Mutating a minibinder against a Pseudoalteromonas GGDEF domain-containing protein

Target sequence: MIKAQHDLLNQKVFIDDLTQIYNRRYFDTHFIKIEQSALRENADCALLLIDIDYFKQYNDIYGHVQGDTVLNLVAQTITKSLQRPTDFVSRFGGEEFVVVLPHTSSKGASYVADKIKNNVIKLGILHKHSEHEFVTISIGGAILQTRENSKNTLQLADEKMYKSKFQGRNQVSF

Starting binder sequence: MSEELRRIFAWLRRFFRENPHATEAQGRKAVMAEFPDADFDDPKLYRPVLDEIDKLIDERDRQ

A model of the two together, with the target as the first chain:
């Protein structure tokens, strides 16, 4: 009884209704704790920021119902690409996702990011506006910087995601 | 806004006016070719340049 009521509250507060993955509130609440723990333990932690390429144009061409289907398919594909129970994905914005990879090196994070990118394009969802002909994603990655205080991890990942978009989309930048 | 960024934005507006069917990808390629000394690996450049290209395309497509 008490466990079932607690699980229902978590569903209402932390789950995105459309994609059924964690929402931004879950990320904002839990990443702070993971970051503090990693700093205390001098442990690696990686963050991936992900954006669906040309998603506004996809909706303009194919309609918002099809856009919602794409959001759901991409969210589920990211989820299935994560290997560890401690890894998680949240819907960070309308077409943005964030992946948190505790205890993961730069090399490990790059491997996961490439897997996600490749699995999304392999969905084979046509996008006639895209130069890649399919729905793709652009990813920026960052490692938690325990020795550097000038920029936060989320800001670094965001800068790299923009670099991925500028360099041709459908790619990962660290 | 830097003088470099002002020059790039002015050039981009002219480029899309003269090339009314140009894509975002064509705009990215063209601006890098026109400004070979600019550091497009710097987020102070690639973020506002990408945003301006997208803004110019959106303005065009609404007309």
């Amino acid at each position: 009884m008490i466990k079932a009521q607690h699980d229902l509250l978590n569903q209402k507060v932390f789950i995105d209704d459309l994609t059924q993955i964690y929402n931004r509130r879950y990320f904002d609440t839990h990443f702070i704790k993971i970051e503090q723990s990693a700093l205390r333990e001098n442990a690696d932690c990686a963050l991936l920021l992900i954006d669906i390429d040309y998603f506004k144009q996809y909706n303009d061409i194919y309609g918002h119902v099809q856009g919602d289907t794409v959001l759901n398919l991409v969210a589920q594909t990211i989820t299935k690409s994560l290997q560890r129970p401690t890894d998680f994905v949240s819907r960070f914005g309308g077409e943005e996702f964030v992946v948190v990879l505790p205890h993961t090196s730069s090399k490990g994070a790059s491997y996961v990011a490439d897997k996600i990118k490749n699995n999304v394009i392999k969905l084979g969802i046509l996008h006639k506006h895209s130069e890649h002909e399919f729905v793709t994603i652009s990813i920026g990655g960052a490692i938690l910087q325990t020795r550097e205080n000038s920029k936060n991890t989320l800001q670094l990942a965001d800068e790299k995601m923009y670099k991925s978009k500028f360099q041709g989309r459908n790619q990962v930048s660290f | 806004m830097s003088e470099e960024l002002r020059r790039i934005f002015a050039w981009l507006r002219r480029f899309f006016r003269e090339n009314p069917h140009a894509t975002e990808a064509q705009g990215r390629k063209a601006v890098m070719a026109e400004f070979p000394d600019a550091d497009f690996d710097d987020p102070k450049l690639y973020r506002p340049v990408l945003d301006e290209i997208d803004k110019l395309i959106d303005e065009r497509d609404r007309q």

The site is a helical stretch of the target from Asp158 to Gln167, with the loop residues Tyr54, Glu131, Lys151, Gly168 and Arg169 nearby. The 63-residue binder faces it with its second and third helices and the loop between them. All structures and effects here are predictions and may not reflect real binding. Mutations always name binder residues, and each mutant is compared with the working design, the best so far.

Arg17Ala/Lys44Asp changes residues in the first and third helices, neither in steady contact with the target. In simulations of the complex, the mutant is predicted to bind about as favorably as the working design. The new residues also stay clear of the target, which probably explains the tolerance. The starting design stays.

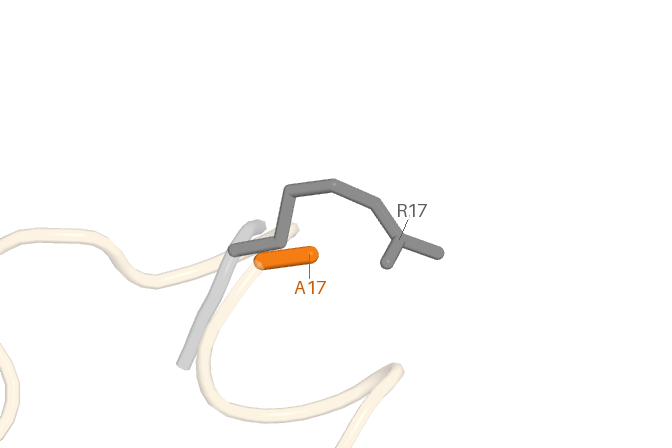
Arg17Ala, with no target residue close enough to draw; close-ups show old side chains in gray, new ones in orange and target residues in blue. Throughout, dashed lines are the polar contacts of just the one model drawn; the discussion ignores those that don't recur across predictions.

Met32Lys replaces a second-helix methionine that rests against the target's Phe166. Introducing it greatly increases predicted affinity. Lysine keeps that contact, and the binder's Arg28 gains a hydrogen bond to the target's Tyr54. Lysine's hydrocarbon stem may cover the ring while its charged tip stays in water, though the contacts hardly explain so large a gain. Lys32 joins the working design.

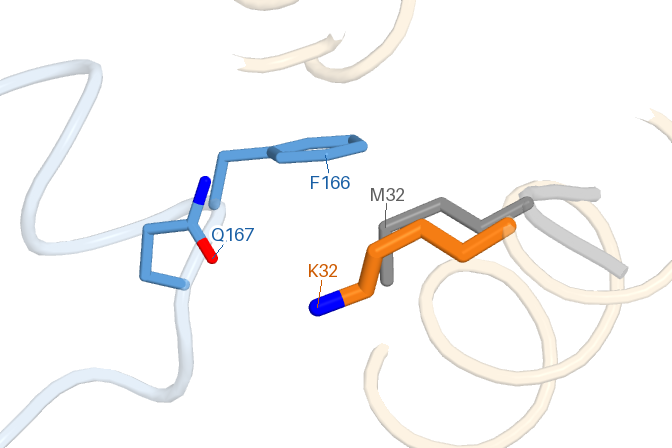
Met32Lys beside the target's Phe166 and Gln167.

Leu50Met alters a third-helix leucine lying against the target's Tyr162 and Lys165. This is probably a much worse binder, by the prediction. Methionine keeps Lys165 but trades Tyr162 for Phe166, suggesting that branched leucine fits against the tyrosine better than a flexible chain does. Leu50 stays.

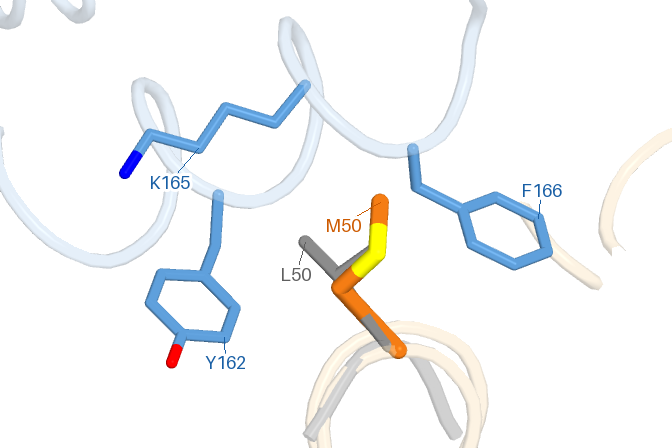
Leu50Met with the target's Tyr162, Lys165 and Phe166.

Glu24Met/Phe40Leu changes a second-helix glutamate, which hydrogen-bonds to the target's Tyr54 and forms a salt bridge with Arg169, and a loop phenylalanine that touches Phe166. According to the structural model, binding falls sharply. No reliable pose emerges. Methionine cannot make the salt bridge and leucine has no aromatic ring, so either could be responsible. Both are dropped.

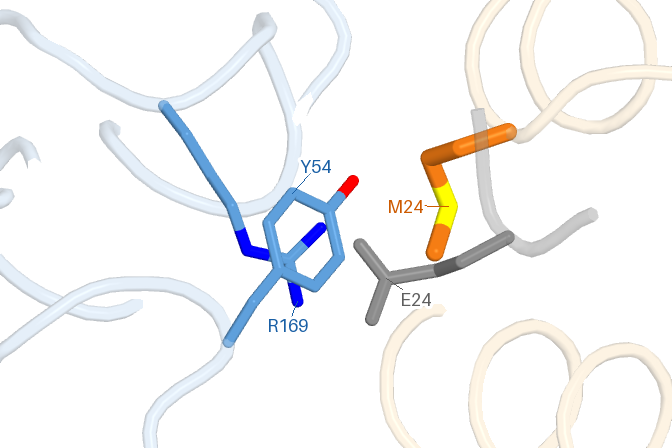
Glu24Met with the target's Tyr54 and Arg169.

Arg28Tyr/Tyr46Asp changes two well-connected residues. Arg28, in the second helix, reaches the target's Tyr54, Glu131 and Phe166. Tyr46, in the third, hydrogen-bonds to the backbone of Glu159 and lies against Glu159, Tyr162, Lys163 and Phe166. In simulation, the mutant is expected to bind far less favorably, and its placement is uncertain. Exchanging a broad ring for a short acid near Glu159 is plausibly costly, but Tyr28 may contribute too. Neither is kept.

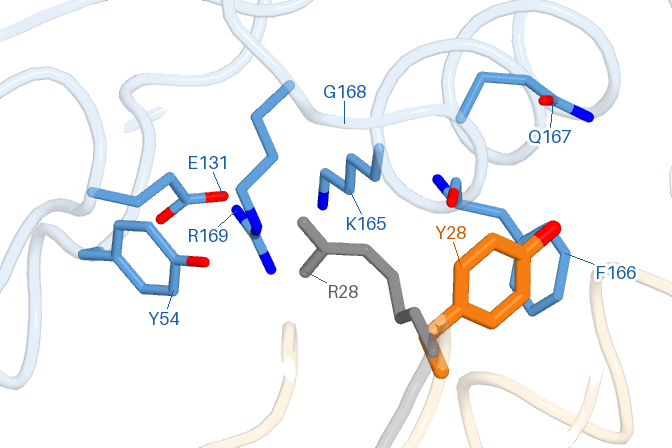
Arg28Tyr laid onto the earlier pose, with target residues including Tyr54, Glu131 and Phe166.

Pro43Val/Lys44Asp changes neighbors early in the third helix, where the proline touches the target's Glu159 and the lysine has no steady partner. Introducing the pair increases predicted affinity. Valine still touches Glu159 and Asp44 makes no contact, so the contacts offer no explanation. Lys44Asp was part of a neutral mutant earlier, which hints at valine without isolating it. Both enter the working design.

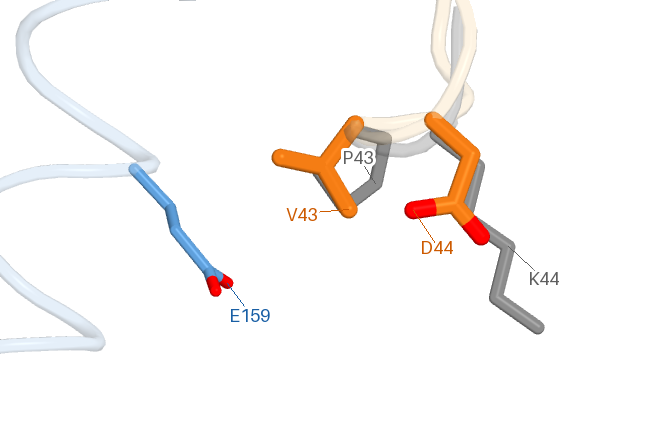
Pro43Val/Lys44Asp with the target's Glu159.

Gly27Ala/Val49Thr changes a second-helix glycine with no steady target contact and a third-helix valine that touches the target's Phe166. The prediction marks this as probably a far weaker binder, with no dependable pose. Threonine puts a hydroxyl on a greasy contact, while alanine's added methyl might crowd the binder's own core. The two effects cannot be separated, and both mutations are dropped.

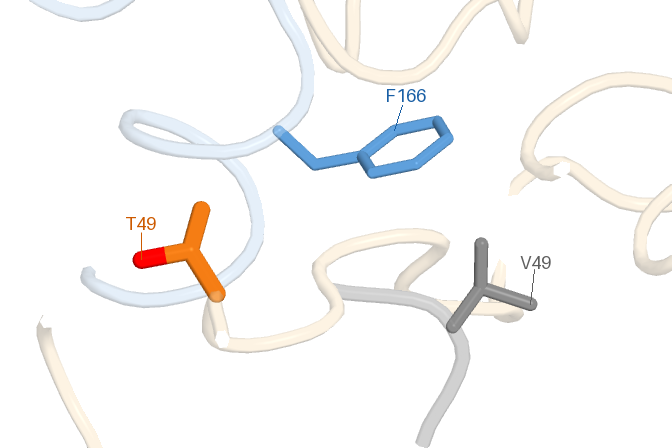
Val49Thr laid onto the earlier pose, beside the target's Phe166.

Val43Phe/Leu50Gln replaces the valine on the target's Glu159 and the leucine on Tyr162 and Lys165. According to the model, binding decreases greatly. Phe43 still touches Glu159, but Gln50 meets only Phe166. The binder's Glu24 and Arg28 lose their hydrogen bonds to Tyr54, and Tyr46 no longer packs against Glu159. Losing Tyr162 at position 50 echoes the methionine mutant, though the bulkier Phe43 may share the blame. Neither is kept.

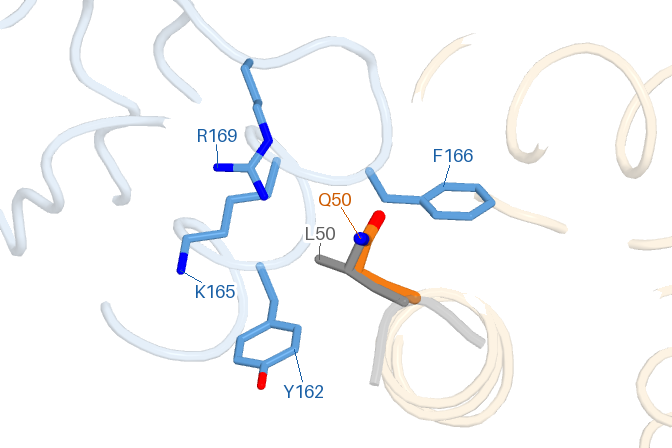
Leu50Gln with the target's Tyr162, Lys165, Phe166 and Arg169.

Leu45Val shortens a third-helix residue with no steady target contact. The modelled mutant binds about as favorably as the working design. Valine makes no contact either, and the binder's Asp51 stops packing against the target's Tyr162 at little apparent cost. The working design is unchanged.

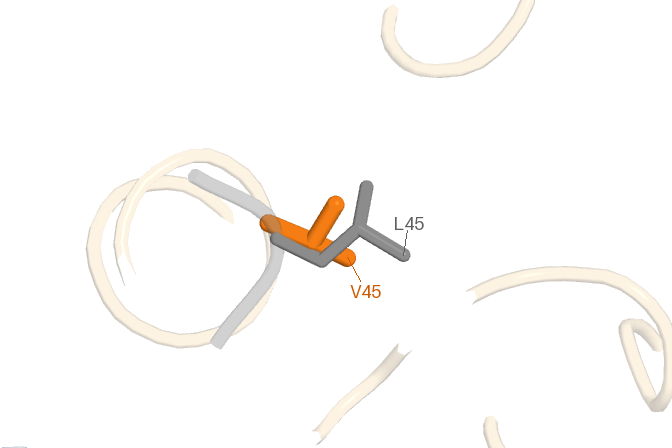
Leu45Val, with no target residue close enough to draw.

Lys32Pro/Val49Phe changes two residues that both lie against the target's Phe166. Introducing them lowers predicted affinity. Phe49 keeps the contact, while Pro32 only grazes the ring. The binder's Leu50 gains Phe166 and its Asp58 pairs with the target's Lys56, but the Arg28 hydrogen bond to Tyr54 goes, as does the packing of Tyr46 on Glu159 and Asp51 on Tyr162. Proline may distort its helix, or the larger ring may shift the binder. Both are dropped.

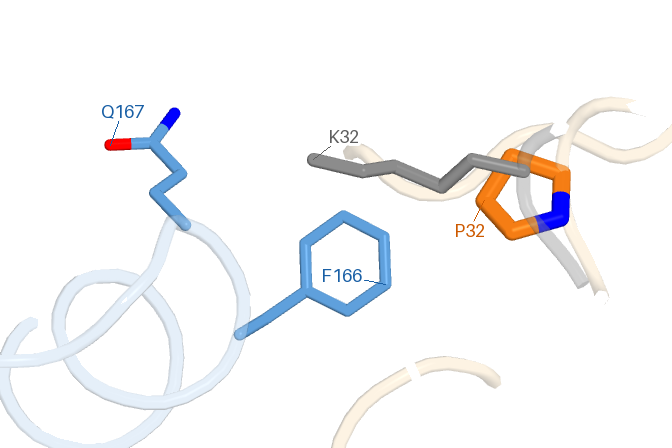
Lys32Pro beside the target's Phe166 and Gln167.

Arg28Glu reverses the charge of a residue that hydrogen-bonds to the target's Tyr54, pairs with Glu131 and touches Phe166, while sitting near the like-charged Arg169. The predicted verdict is a much poorer binder. Glu28 keeps Phe166 and forms a salt bridge with Arg169, but the binder's Glu24 loses that bridge and its hydrogen bond to Tyr54, bonding instead to the target's Gln57 and His129. The binder's Lys32 gains a hydrogen bond to the Phe166 backbone, and Tyr46 loses its packing on Glu159. An acid here probably competes with Glu24 and may repel Glu131. Arg28 stays.

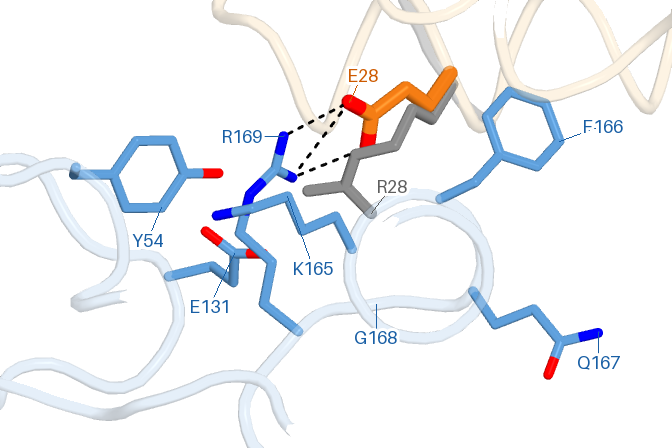
Arg28Glu with target residues including Tyr54, Glu131, Phe166 and Arg169.

Lys32Leu/Val43His changes the lysine on the target's Phe166 and the valine on Glu159. The structural model predicts a large drop in binding. Both new residues keep those partners and the binder's Leu50 gains Phe166, but Tyr46 stops packing against Glu159 and Asp51 against Tyr162. The third helix seems to sit differently, through either mutation. Neither is kept.

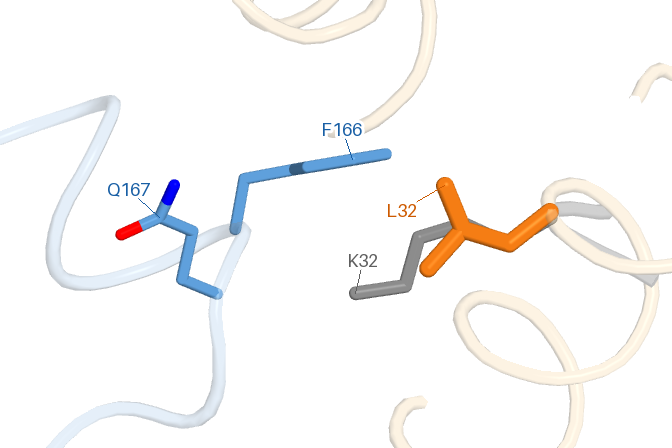
Lys32Leu beside the target's Phe166 and Gln167.

Arg47Phe replaces a third-helix arginine that forms a salt bridge with the target's Asp158 and lies along Tyr162. In simulations, the mutant is predicted to bind far less favorably and finds no convincing pose. Phenylalanine could in principle pack against a tyrosine, but it cannot pair with an aspartate, so the charge or reach of arginine probably matters. Arg47 stays.

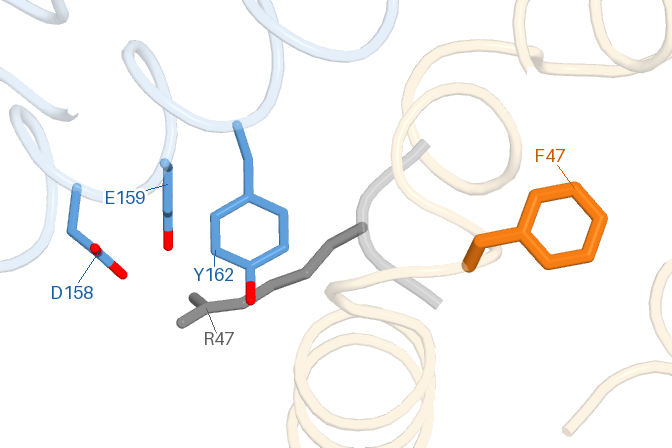
Arg47Phe laid onto the earlier pose, with the target's Asp158, Glu159 and Tyr162.

Glu52Tyr/Arg62Ala changes two third-helix residues without steady target contacts. Introducing the pair raises predicted affinity. Neither new residue touches the target, although the binder's loop residue Asp41 now packs against the target's Lys163. The effect may be indirect, through the binder's own structure, and cannot be assigned to either mutation. Both join the working design.

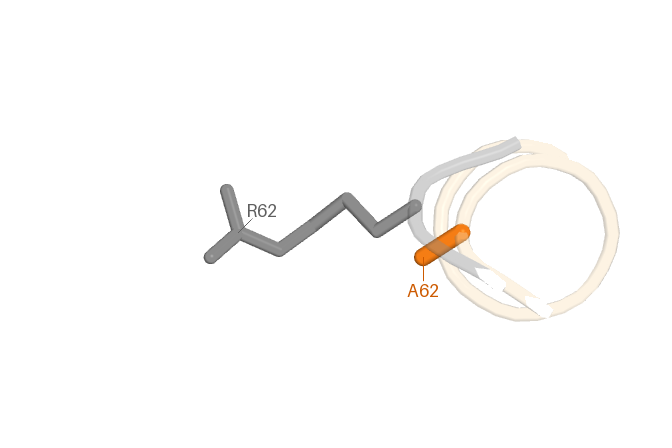
Arg62Ala, with no target residue close enough to draw.

Lys32Arg/Tyr46Trp enlarges the lysine on the target's Phe166 and the tyrosine that sits among Glu159, Tyr162, Lys163 and Phe166. This is probably a far worse binder, according to a prediction that yields no reliable pose. Tryptophan lacks the tyrosine hydroxyl and may be too large for that space, but a cost from Arg32 cannot be excluded. Both are dropped.

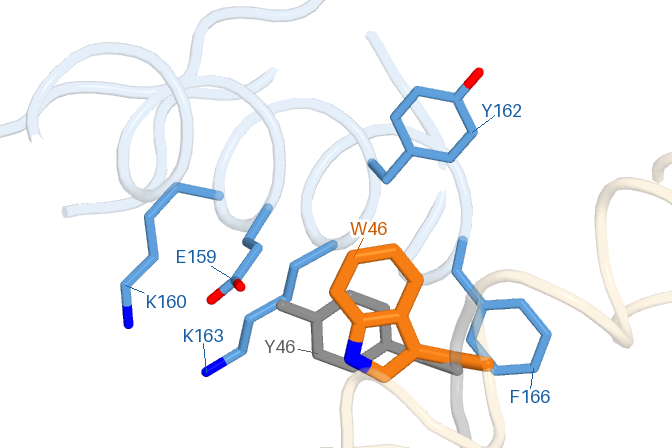
Tyr46Trp with the target's Glu159, Lys160, Tyr162, Lys163 and Phe166.

Arg47Pro/Asp51Ala changes the arginine on the target's Asp158 and Tyr162, and an aspartate one turn along that hydrogen-bonds to Tyr162. According to the model, binding weakens greatly, and the pose is uncertain. Neither replacement can make those polar contacts, and proline may also disrupt the third helix. Neither is kept.

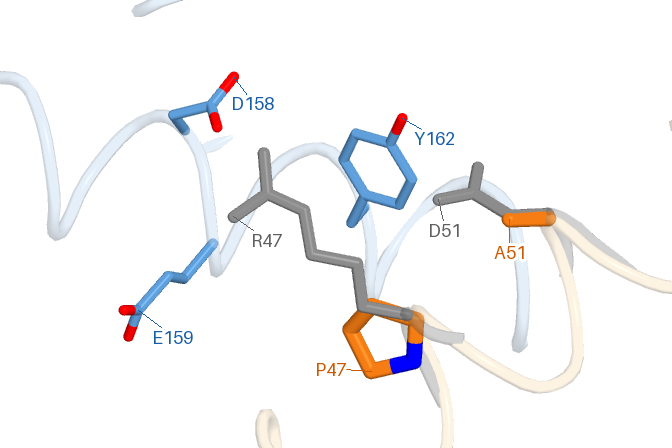
Arg47Pro/Asp51Ala laid onto the earlier pose, with the target's Asp158, Glu159 and Tyr162.

Asp41Ala/Val43Ile changes the loop aspartate, now in a salt bridge with the target's Lys163, and the valine on Glu159. The mutant is predicted to bind less favorably than the working design. Ile43 keeps Glu159, while Ala41 has no steady contact. The lost charge pair is the likelier cause, though isoleucine's extra bulk is not tested alone. Both are dropped.

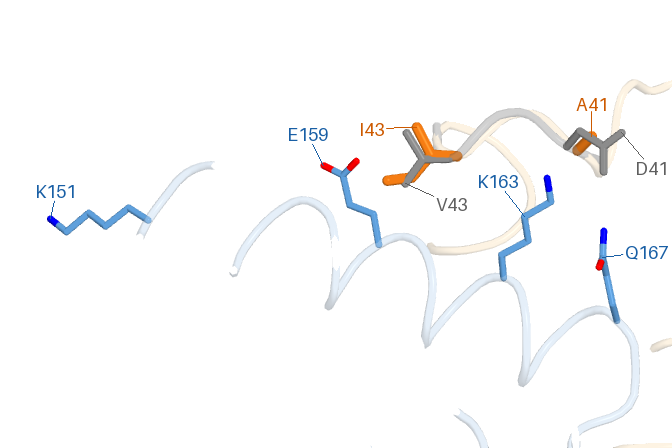
Asp41Ala/Val43Ile with the target's Lys151, Glu159, Lys163 and Gln167.

Lys32Ile/Leu50Arg replaces the lysine on the target's Phe166 and the leucine on Tyr162 and Lys165. Introducing them sharply lowers predicted affinity and leaves no trustworthy pose. Arginine would bring positive charge near the target's Lys165 and Arg169, and isoleucine is less suited to a helix than lysine, so both may contribute. Neither is kept.

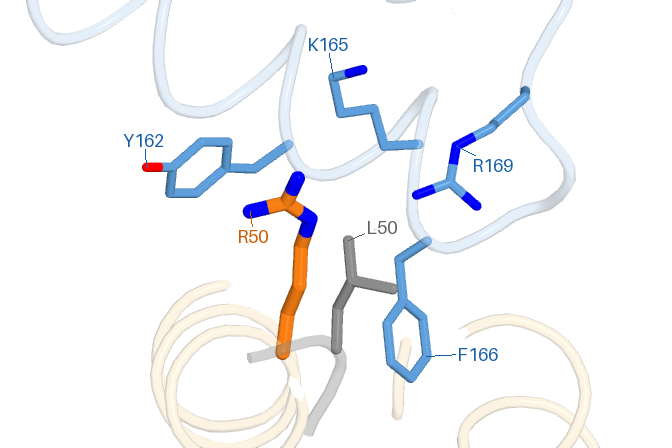
Leu50Arg with the target's Tyr162, Lys165, Phe166 and Arg169.

Arg28Ala/Asp54Gly trims the arginine that reaches the target's Tyr54, Glu131 and Phe166, and a third-helix aspartate that only brushes Arg169. The prediction is a probably neutral change. Ala28 keeps only Phe166 and Gly54 has no steady contact. The binder's Ala25 also loses its packing on Glu131, and Asp41 its packing on Lys163. Arg28's polar contacts therefore seem dispensable, perhaps because repulsion from Arg169 offsets them. This suggests that Arg28Glu suffers more from the added acid than from the missing arginine. The working design stays.

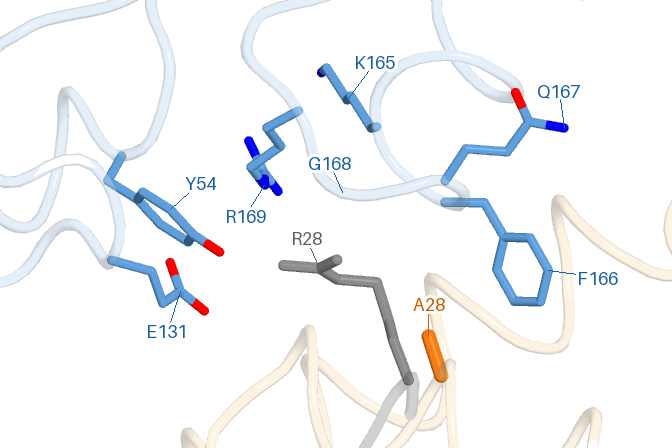
Arg28Ala with target residues including Tyr54, Glu131, Phe166 and Arg169.

The best design overall carries Met32Lys/Pro43Val/Lys44Asp/Glu52Tyr/Arg62Ala. It has a confidently modelled interface and is predicted to bind far better than the start.

Final binder sequence: MSEELRRIFAWLRRFFRENPHATEAQGRKAVKAEFPDADFDDVDLYRPVLDYIDKLIDERDAQ

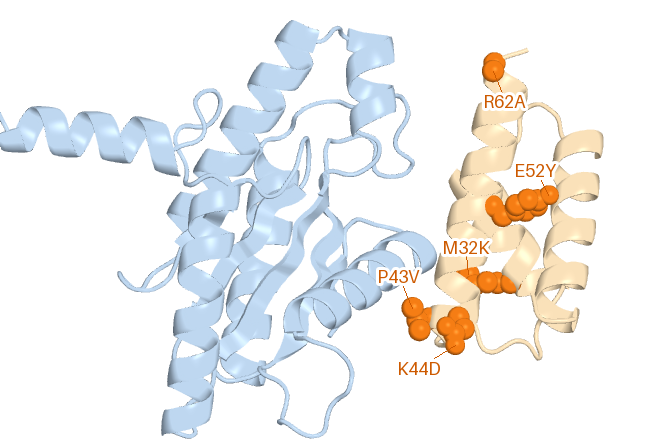
The final complex, with the target in pale blue, the binder in pale orange and side chains that differ from the start as orange spheres.

The predictions favor a binder that closely covers the target's Tyr162 and Phe166. Tyr46 spans both rings, Leu50 rests on Tyr162 and Lys165, and Val31, Lys32, Phe40 and Val49 surround Phe166. The clearest preferences, from single mutations, are lysine over methionine at position 32, leucine over methionine at 50, and arginine over phenylalanine at 47, opposite the target's Asp158. Paired mutations give weaker support for tyrosine at 46, phenylalanine at 40, and small hydrophobic valines at 43 and 49.

Around that core, the favored design places binder acids against target partners: Glu24 with Tyr54 and Arg169, Asp41 with Lys163, and Asp51 with Tyr162. Position 28 appears to accept arginine or alanine, while glutamate is disfavored despite making a salt bridge of its own. The predictions also argue against long or polar replacements for Leu50 and, less certainly, against prolines at 32 or 47. Positions off the interface often tolerate change and can even improve predicted binding, but mutations that disturb the fit on Tyr162 and Phe166 are best avoided.